Optimizing an antibody Fv against a bacterial immunity protein

The target is a bacterial immunity protein; such proteins protect a bacterium by neutralizing a partner toxin. The sequence used may be one domain of it.

Target sequence: MDFKRAIAVALENAKELLPGAKEFTLEGAIIADSNYEITLSYYLTGANPLELPDENGPGSNLFKLAKIMGTRKEYKIFIVGKTHFEFKGFKAYKEK

The binder is an antibody Fv, a heavy-chain and a light-chain variable domain, numbered sequentially along each chain rather than by an antibody scheme.

Starting design: VH: QVQLQESGPGLVAPSQSLSITCTVSGFSLTDYTVNWVRQPPGKGLEWLGMIDPLGDTDYNSALKSRLSISKDNSKSQVFLKMNSLHTDDTARYYCARTLFNGLGYWGQGTTVTVSS VL: DIVLTQSPASLSASVGETVTITCRASGNIDDVLAWYQQKQGKSPQLLVYYAKTLEDGVPSRFSGSGSGTQYSLKINSLQPDDFGSYYCQHASPVSTFGGGTKLEIK

Here is the predicted structure of the unmutated complex.
């Protein structure tokens, strides 16, 4: 059983896939089906860019507010194969 | 920009120890795994070992008794030590950073010659 | 430990041809396989990871395929810049390289 190796793989790939995320924290580590499931939390800043109004168009004050919104915390479950410690992707954290 | 650069002794006598330093920039050693790979003149690539973000190491099983990999996160340096050298250890030595399941970033390598 | 056997060991081809290099693993590696190109005097460069995914900037005439124990790298419409050595690698839990394939211009 090699949770440390699975955690290292999950952290490395999380940082590559989520370059804006900060302060990754281990929240859980289990084995489920032939995989390690590594739950990480991390912080992101700012609003969702897909919902931001045009910077200079209608709602420009809302755009400015969205840019200064505080940090949000997210959780994801990172999947690492048990046999080869291969990164397989991630899935949404259930219930939070 | 991600960069890795190897620095080694060039020439080493048989039975002595080899020490090579990999200096990295553009990423943190607490975030990424670094691997060591060598290539004898005119031959293929041989994986030597790795050190992961948490400091755990793995080694080529045929060479494990002679290898030691360590790092200093604050200096952005990874160290390779190989004991009991013989002429077959003559090679170009590379350090490389992982990118997913592969080695995405490589140093230029440093040549080490083991000769009397 | 996994052993990777590459074939052929060397290959001569003309510009414009299509070539295929194979890599056989001694056991199932579940697509945990990378391909590298190394031009003479240069460091290796990653072409393909996870058996089939092209690294950014790699031309689409390169493709990886296979599963289980049998994998291939295919180069369509060979260009002058494609000559050099090619290596497969299985990167977990212990990493190993195939013996290499030298691709030479005919």
């Amino acid at each position: 059983m090699d949770f440390k190796r699975a955690i290292a793989v999950a952290l490395e790939n999380a940082k590559e896939l989520l370059p804006g995320a900060k302060e990754f924290t281990l929240e859980g580590a289990i084995i489920a089906d032939s995989n390690y499931e590594i739950t990480l939390s991390y912080y992101l800043t700012g609003a969702n860019p897909l919902e931001l109004p045009d910077e200079n168009g209608p709602g420009s004050n809302l755009f400015k507010l969205a840019k200064i919104m505080g940090t949000r915390k997210e959780y994801k479950i990172f999947i690492v194969g048990k046999t080869h410690f291969e990164f397989k992707g991630f899935k949404a954290y259930k219930e939070k | 920009q991600v960069q890795l650069q190897e620095s080694g002794p060039g020439l080493v006598a048989p039975s002595q120890s080899l020490s090579i330093t990999c200096t990295v920039s553009g990423f943190s050693l607490t975030d990424y795994t670094v691997n060591w790979v060598r290539q004898p003149p005119g031959k293929g690539l041989e994986w030597l070992g790795m050190i992961d973000p948490l400091g755990d190491t793995d080694y080529n099983s045929a060479l494990k008794s002679r290898l030691s990999i360590s790092k200093d996160n604050s200096k952005s340096q990874v160290f390779l030590k190989m004991n009991s050298l013989h002429t077959d250890d003559t090679a170009r030595y590379y350090c490389a950073r992982t990118l997913f399941n592969g080695l995405g970033y490589w140093g230029q390598g440093t040549t080490v010659t083991v000769s009397s | 430990d996994i052993v990777l056997t590459q074939s052929p060991a060397s290959l001569s081809a003309s510009v414009g041809e299509t070539v295929t290099i194979t890599c056989r693993a001694s056991g199932n590696i579940d697509d945990v396989l990378a391909w590298y190109q190394q031009k003479q005097g240069k460091s290796p460069q990653l072409l393909v990871y996870y058996a089939k995914t092209l690294e950014d900037g790699v031309p689409s005439r390169f493709s990886g395929s296979g599963s289980g124990t049998q994998y291939s790298l295919k180069i369509n419409s060979l260009q002058p810049d494609d000559f050099g050595s090619y290596y497969c690698q299985h990167a977990s839990p212990v990493s190993t390289f195939g013996g290499g394939t030298k691709l030479e211009i005919k």

Every structure and every binding outcome here was computed from models of the complex; nothing was measured.

The site is mostly one face of a target helix running from K4 to L17, plus a nearby loop, H84 to F87. The helix offers basic residues (K4, R5, K15), acidic ones (E12, E16) and a greasy strip around A8 and L11. In the starting model the heavy chain covered the helix: D31 paired with K15, D56 with K4, D58 with R5 and R97 with E16. The light chain sat over the loop, with D30, H90 and S92 around H84 and P93 against F85.

Each variant below was built on the working design, meaning the best one so far.

1. Taken alone, the heavy-chain P53R/R97A variant may well, by prediction, bind the target far less tightly than the working design, which stayed as it was. P53 had only grazed target A8 and E12, while R97 formed a salt bridge with target E16. The variant's own placement was too uncertain to read contacts from. A likely factor is that alanine has no charge to offer E16, but the two replacements were not separated.

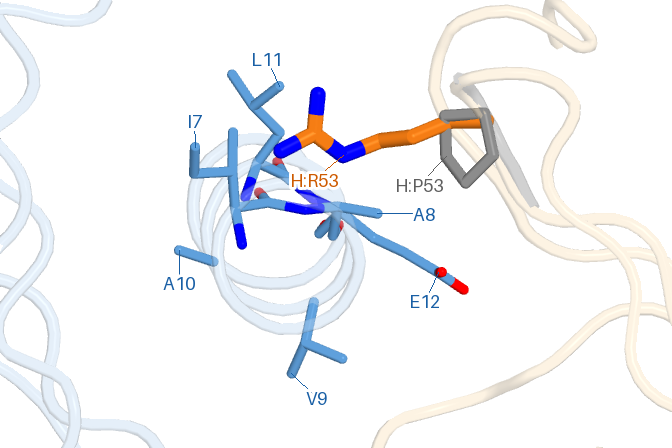
Close-up of heavy-chain P53R laid onto the earlier design's pose, with target I7, A8, V9, A10, L11 and E12; the old side chain is gray, the new one orange and the target blue. Dashes in these pictures mark polar contacts in a single prediction; the description keeps to bonds found in a majority of the models.

2. Against the target, the light-chain S92N variant was predicted to perform far worse than the working design, so S92 was kept. That serine hydrogen-bonded to the backbone of target H84 and rested against the same residue. No dependable contacts could be assigned to N92. Asparagine can also hydrogen-bond, so its larger size is the likelier problem, though that is an inference.

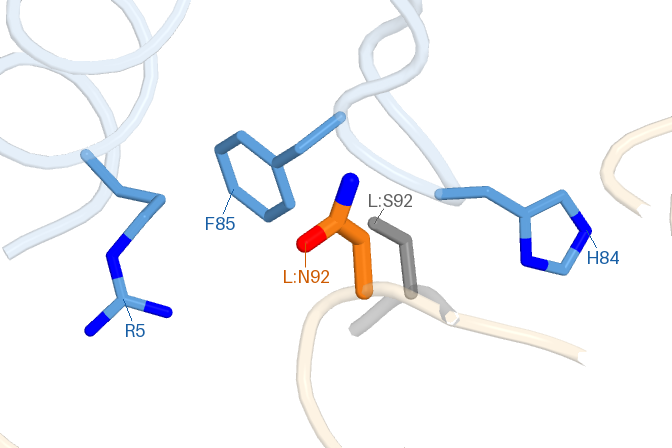
Close-up of light-chain S92N with target R5, H84 and F85.

3. One would expect the heavy-chain D31T variant, compared with the working design, to bind the target more weakly, going by the model, and D31 stayed. The aspartate had packed against target K15 and formed a salt bridge with it. Threonine is uncharged and cannot replace that bridge, which probably explains the loss, although the variant's position was not modelled reliably.

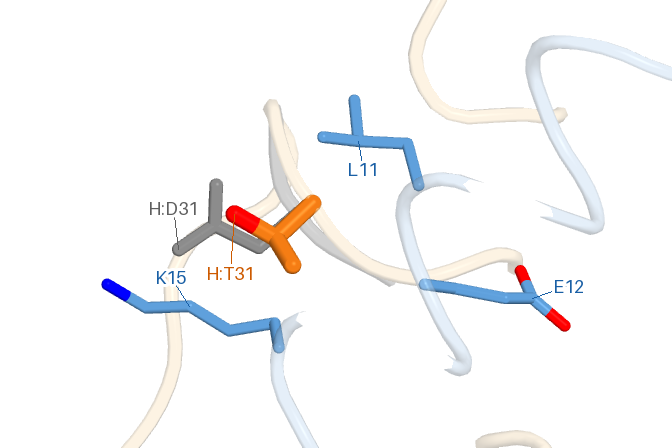
Close-up of heavy-chain D31T with target L11, E12 and K15.

4. Binding after heavy-chain T33H/R97T was predicted to be far weaker, and the working design did not change. T33 had hydrogen-bonded to target E12 through both backbone and side chain, and R97 had its salt bridge with target E16. The new contacts could not be modelled with confidence. Threonine, like the alanine tried before it, cannot supply R97's positive charge, a plausible part of the loss; the share due to T33H is unknown.

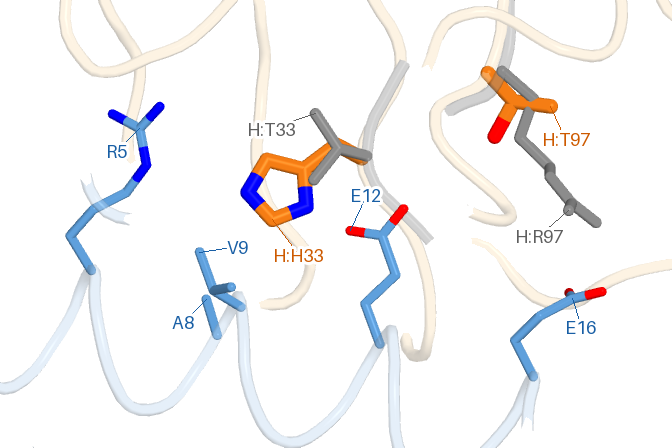
Close-up of heavy-chain T33H and R97T laid onto the earlier design's pose, with target R5, A8, V9, E12 and E16.

5. Taken alone, the heavy-chain P53L variant may well, by prediction, bind the target far more tightly than the working design, and it became the new one. Where P53 had made only slight contact with target A8 and E12, L53 packed against A8, L11 and E12. The backbone of heavy-chain T30 also gained a hydrogen bond to target K15. Leucine's greasy side chain probably suits the nonpolar A8 and L11.

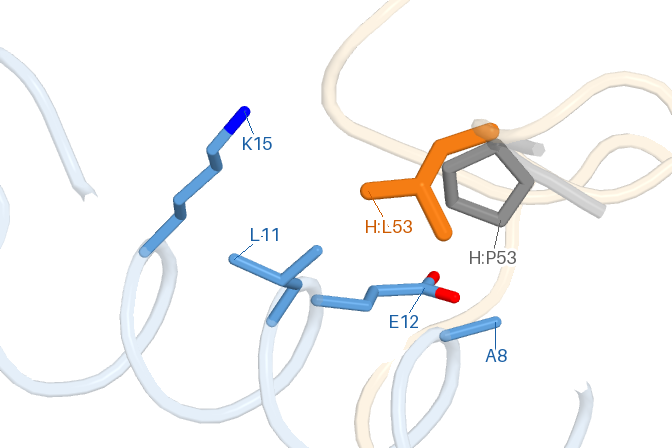
Close-up of heavy-chain P53L with target A8, L11, E12 and K15.

6. Against the target, the light-chain I29V/P93L variant was predicted to perform better than the working design, and both replacements were carried forward. Position 29 sat at the edge of target H84 before and after. P93 had packed on target F85; L93 packed on F85 and also on R5. Light-chain D30 was no longer close to the like-charged target E86. The wider contact of L93 may have helped, but the two replacements were not tested apart.

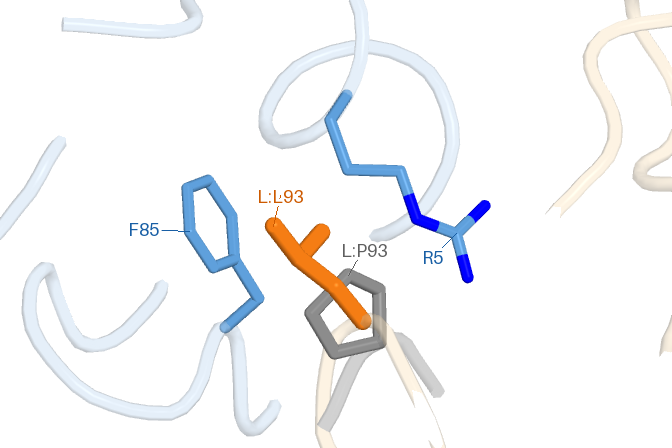
Close-up of light-chain P93L with target R5 and F85.

7. One would expect the heavy-chain Y32R/D52Q variant, compared with the working design, to bind the target more tightly, according to the prediction, and it became the new working design. Y32 had packed on target E12 and hydrogen-bonded to E16; R32 packed on K15 and E16 and formed a salt bridge with E16. D52 had a salt bridge with target R5, whereas Q52 hydrogen-bonded to R5's backbone and packed on R5 and A8. Heavy-chain N101 now touched target E86, while T30's bond to K15 was lost. Opposite charges at R32 and E16 offer a reasonable explanation, but the gain belongs to the pair.

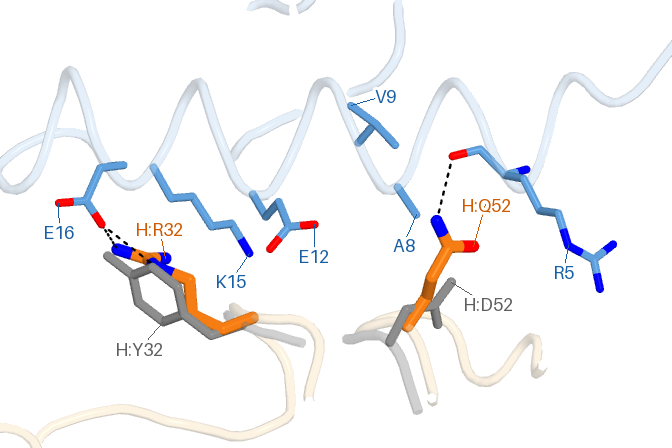
Close-up of heavy-chain Y32R and D52Q with target R5, A8, V9, E12, K15 and E16.

8. Binding after heavy-chain Q52A was predicted to be far weaker, so Q52 remained in the working design. Its hydrogen bond to the backbone of target R5 and its packing on R5 and A8 both vanished, and A52 made no lasting contact with the target. The backbone bond from heavy-chain T57 to R5 went too. Alanine is probably too short, and lacks the polar group, to do glutamine's job.

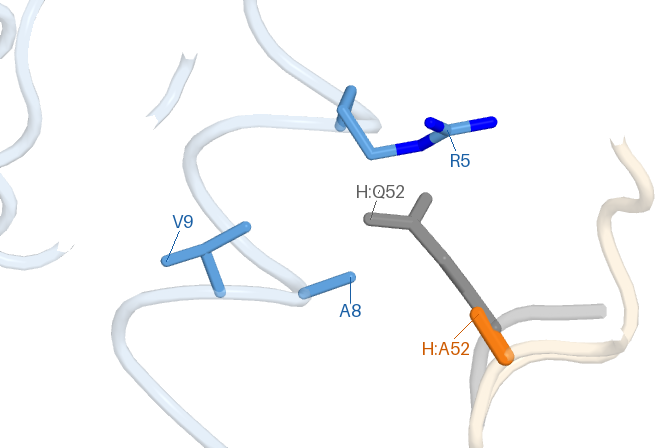
Close-up of heavy-chain Q52A with target R5, A8 and V9.

9. Taken alone, the heavy-chain L54M/light-chain H90S variant may well, by prediction, bind the target far less tightly than the working design, which was retained. L54 had packed on target K4, A8 and L11; M54 packed on I7 and A8 instead. H90 had hydrogen-bonded to and packed on target H84, while S90 held no stable contact. Serine's small size may explain that gap, but the replacements were tested only together.

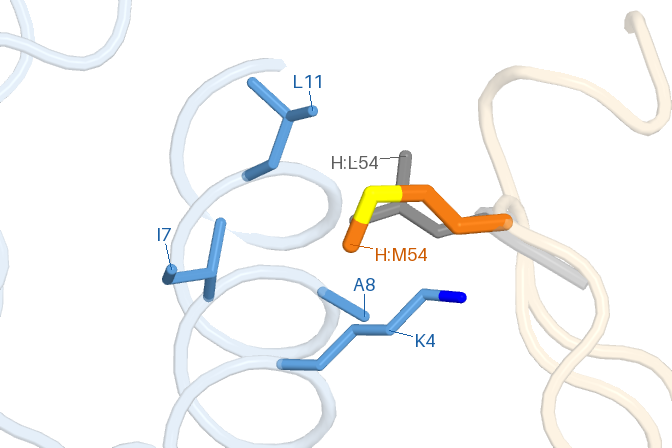
Close-up of heavy-chain L54M with target K4, I7, A8 and L11.

10. Against the target, the light-chain S92G/L93Y variant was predicted to perform far worse than the working design, so neither replacement was kept. G92 lost serine's hydrogen bond to the backbone of target H84 and only brushed that residue. Y93 still packed on target R5 and F85, as L93 had. Across the interface, heavy-chain Q52 lost its contacts with R5. Glycine has no side chain to make the missing bond, a likely contributor, though Y93 cannot be cleared.

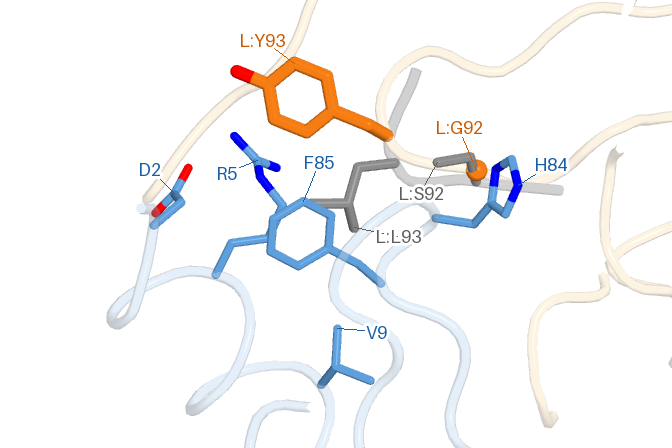
Close-up of light-chain L93Y and S92G with target D2, R5, V9, H84 and F85.

11. One would expect the heavy-chain N101D/light-chain V32L variant, compared with the working design, to bind the target far more weakly, on the model's evidence, and the working design stood. N101 had packed on target E86 and hydrogen-bonded to F87's backbone; D101 kept neither contact. L32 touched target H84 and E86 just as V32 had. Aspartate's negative charge near E86 is a plausible cause, but the test did not isolate it.

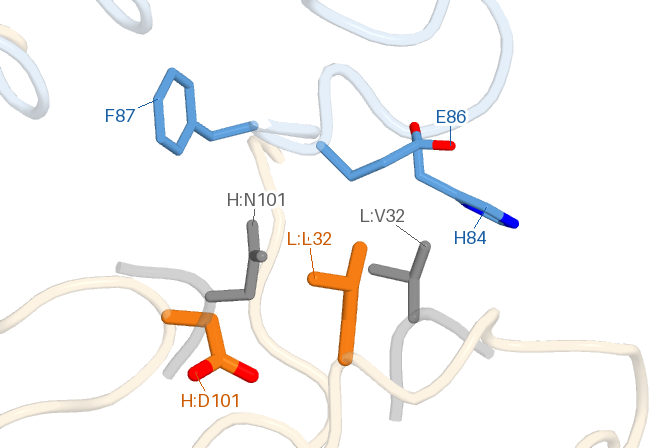
Close-up of light-chain V32L and heavy-chain N101D with target H84, E86 and F87.

12. Binding after light-chain V29Q/H90F was predicted to be weaker, and the working design was unchanged. Q29 stayed at the margin of target H84, as V29 had. F90 still packed on H84 but lost the histidine's hydrogen bond, which phenylalanine's nonpolar ring cannot make. That is a likely reason, with the caveat that both positions changed.

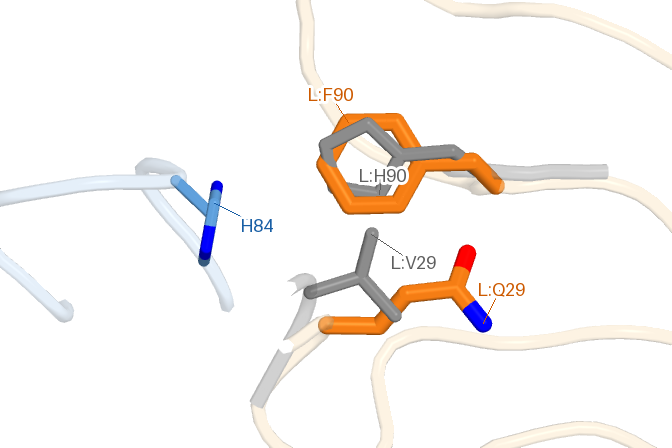
Close-up of light-chain H90F and V29Q with target H84.

13. Taken alone, the heavy-chain T98H/light-chain H90Q variant may well, by prediction, bind the target less tightly than the working design, so it was not adopted. H98 kept T98's hydrogen bond to target E12 and added packing there. Q90, however, lost H90's contacts with target H84, and light-chain S92 lost its bond to H84's backbone. The losses around H84 may have outweighed the gain at E12, though the pair was not split.

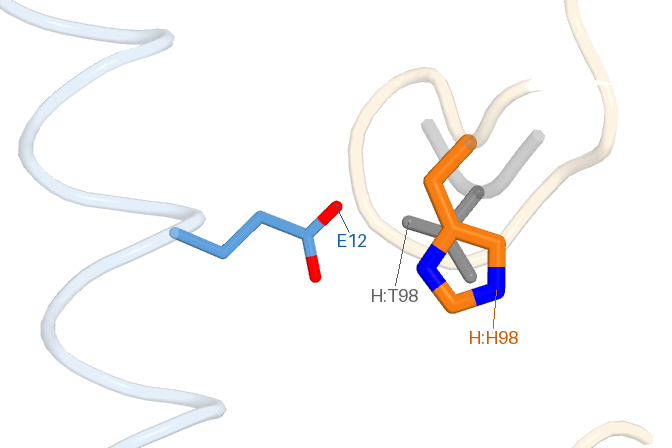
Close-up of heavy-chain T98H with target E12.

14. Against the target, the heavy-chain D58E variant was predicted to perform on par with the working design, which kept D58. Both acids formed a salt bridge with target R5; E58 also packed on it, and heavy-chain D56 gained a bridge to R5. Keeping the negative charge probably accounts for the similar result.

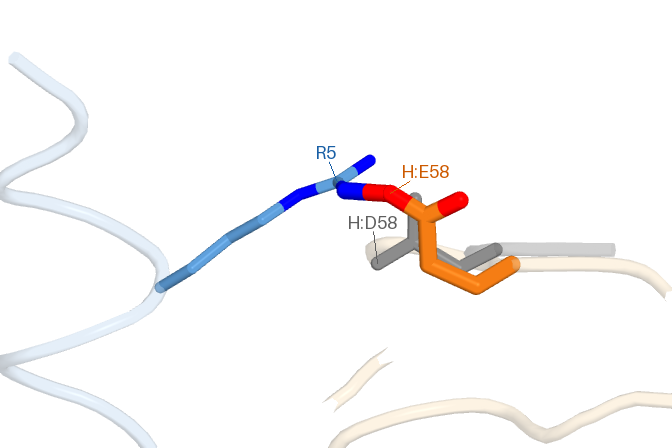
Close-up of heavy-chain D58E with target R5.

15. One would expect the heavy-chain N101K/light-chain D30N variant, compared with the working design, to bind the target far more weakly, as modelled, and neither replacement was kept. K101 formed a salt bridge with target E16 but gave up N101's contacts with E86 and F87. N30 hydrogen-bonded to target E86 instead of H84. Several heavy-chain contacts with K4, R5 and K15 also disappeared. The new bridge apparently did not make up for these losses, whose separate causes are unresolved.

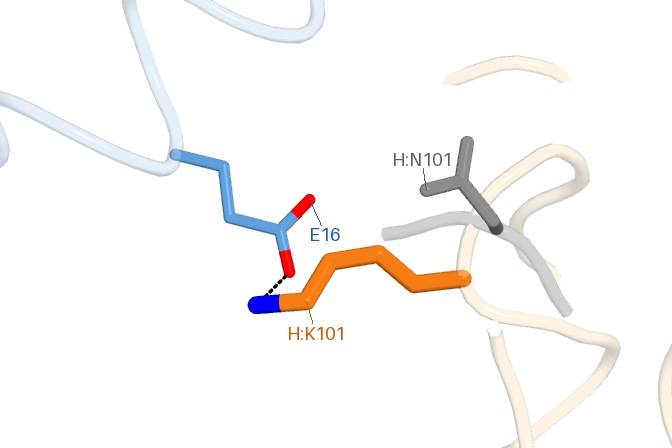
Close-up of heavy-chain N101K, with the old binder laid onto the new pose and target E16 drawn.

16. Binding after light-chain L93Q was predicted to be far weaker, so L93 stayed. Q93 still packed on target R5 and F85, so the direct contacts alone do not explain the size of the drop. Glutamine's polar end may suit aromatic F85 less well than leucine does. Heavy-chain Q52 also lost its bond to R5's backbone.

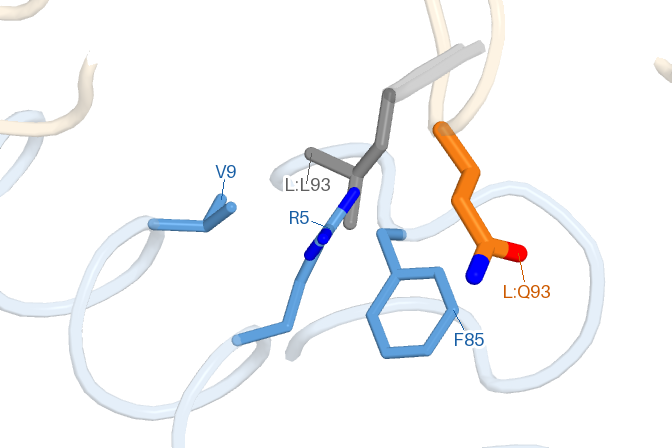
Close-up of light-chain L93Q with target R5, V9 and F85.

The overall best was therefore the design from variant 7, carrying heavy-chain Y32R, D52Q and P53L with light-chain I29V and P93L. It was predicted to bind far better than the starting design.

Final design: VH: QVQLQESGPGLVAPSQSLSITCTVSGFSLTDRTVNWVRQPPGKGLEWLGMIQLLGDTDYNSALKSRLSISKDNSKSQVFLKMNSLHTDDTARYYCARTLFNGLGYWGQGTTVTVSS VL: DIVLTQSPASLSASVGETVTITCRASGNVDDVLAWYQQKQGKSPQLLVYYAKTLEDGVPSRFSGSGSGTQYSLKINSLQPDDFGSYYCQHASLVSTFGGGTKLEIK

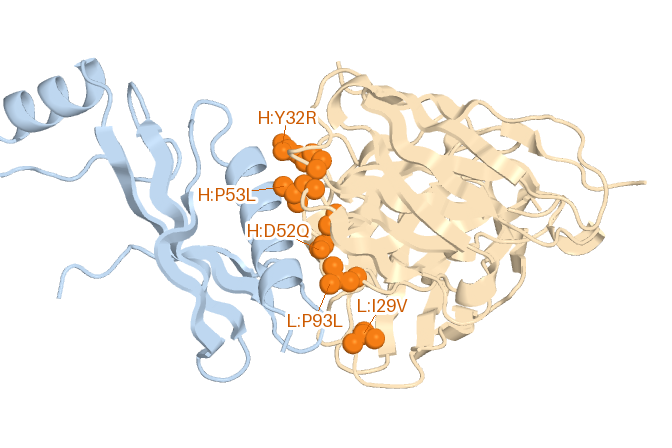
The whole final complex, with the target pale blue, the binder pale orange and the side chains that differ from the start shown as orange spheres.

What this target wants, as far as the predictions favor anything, is a heavy chain matched to the helix and a light chain fitted closely around H84 and F85. On the heavy chain, position 53 favors a greasy leucine over A8 and L11, the clearest single gain. Position 52 favors glutamine over alanine; its advantage over aspartate was seen only alongside Y32R. Acids suit positions 31 and 58, facing K15 and R5, and at 58 either acid served. Arginine at 97, and probably at 32, suits E16. Asparagine at 101 looks worth keeping, since both charged replacements came out far worse, though each had a partner.

On the light chain, the predictions favor a small serine at 92 and leucine over glutamine at 93. Histidine at 90 is probably useful: serine, phenylalanine and glutamine each lost its hydrogen bond to H84, but always in paired variants. The things to avoid are removing a charge that already has a partner, crowding or emptying the pocket by H84, and assuming that a new salt bridge will repay the contacts it displaces.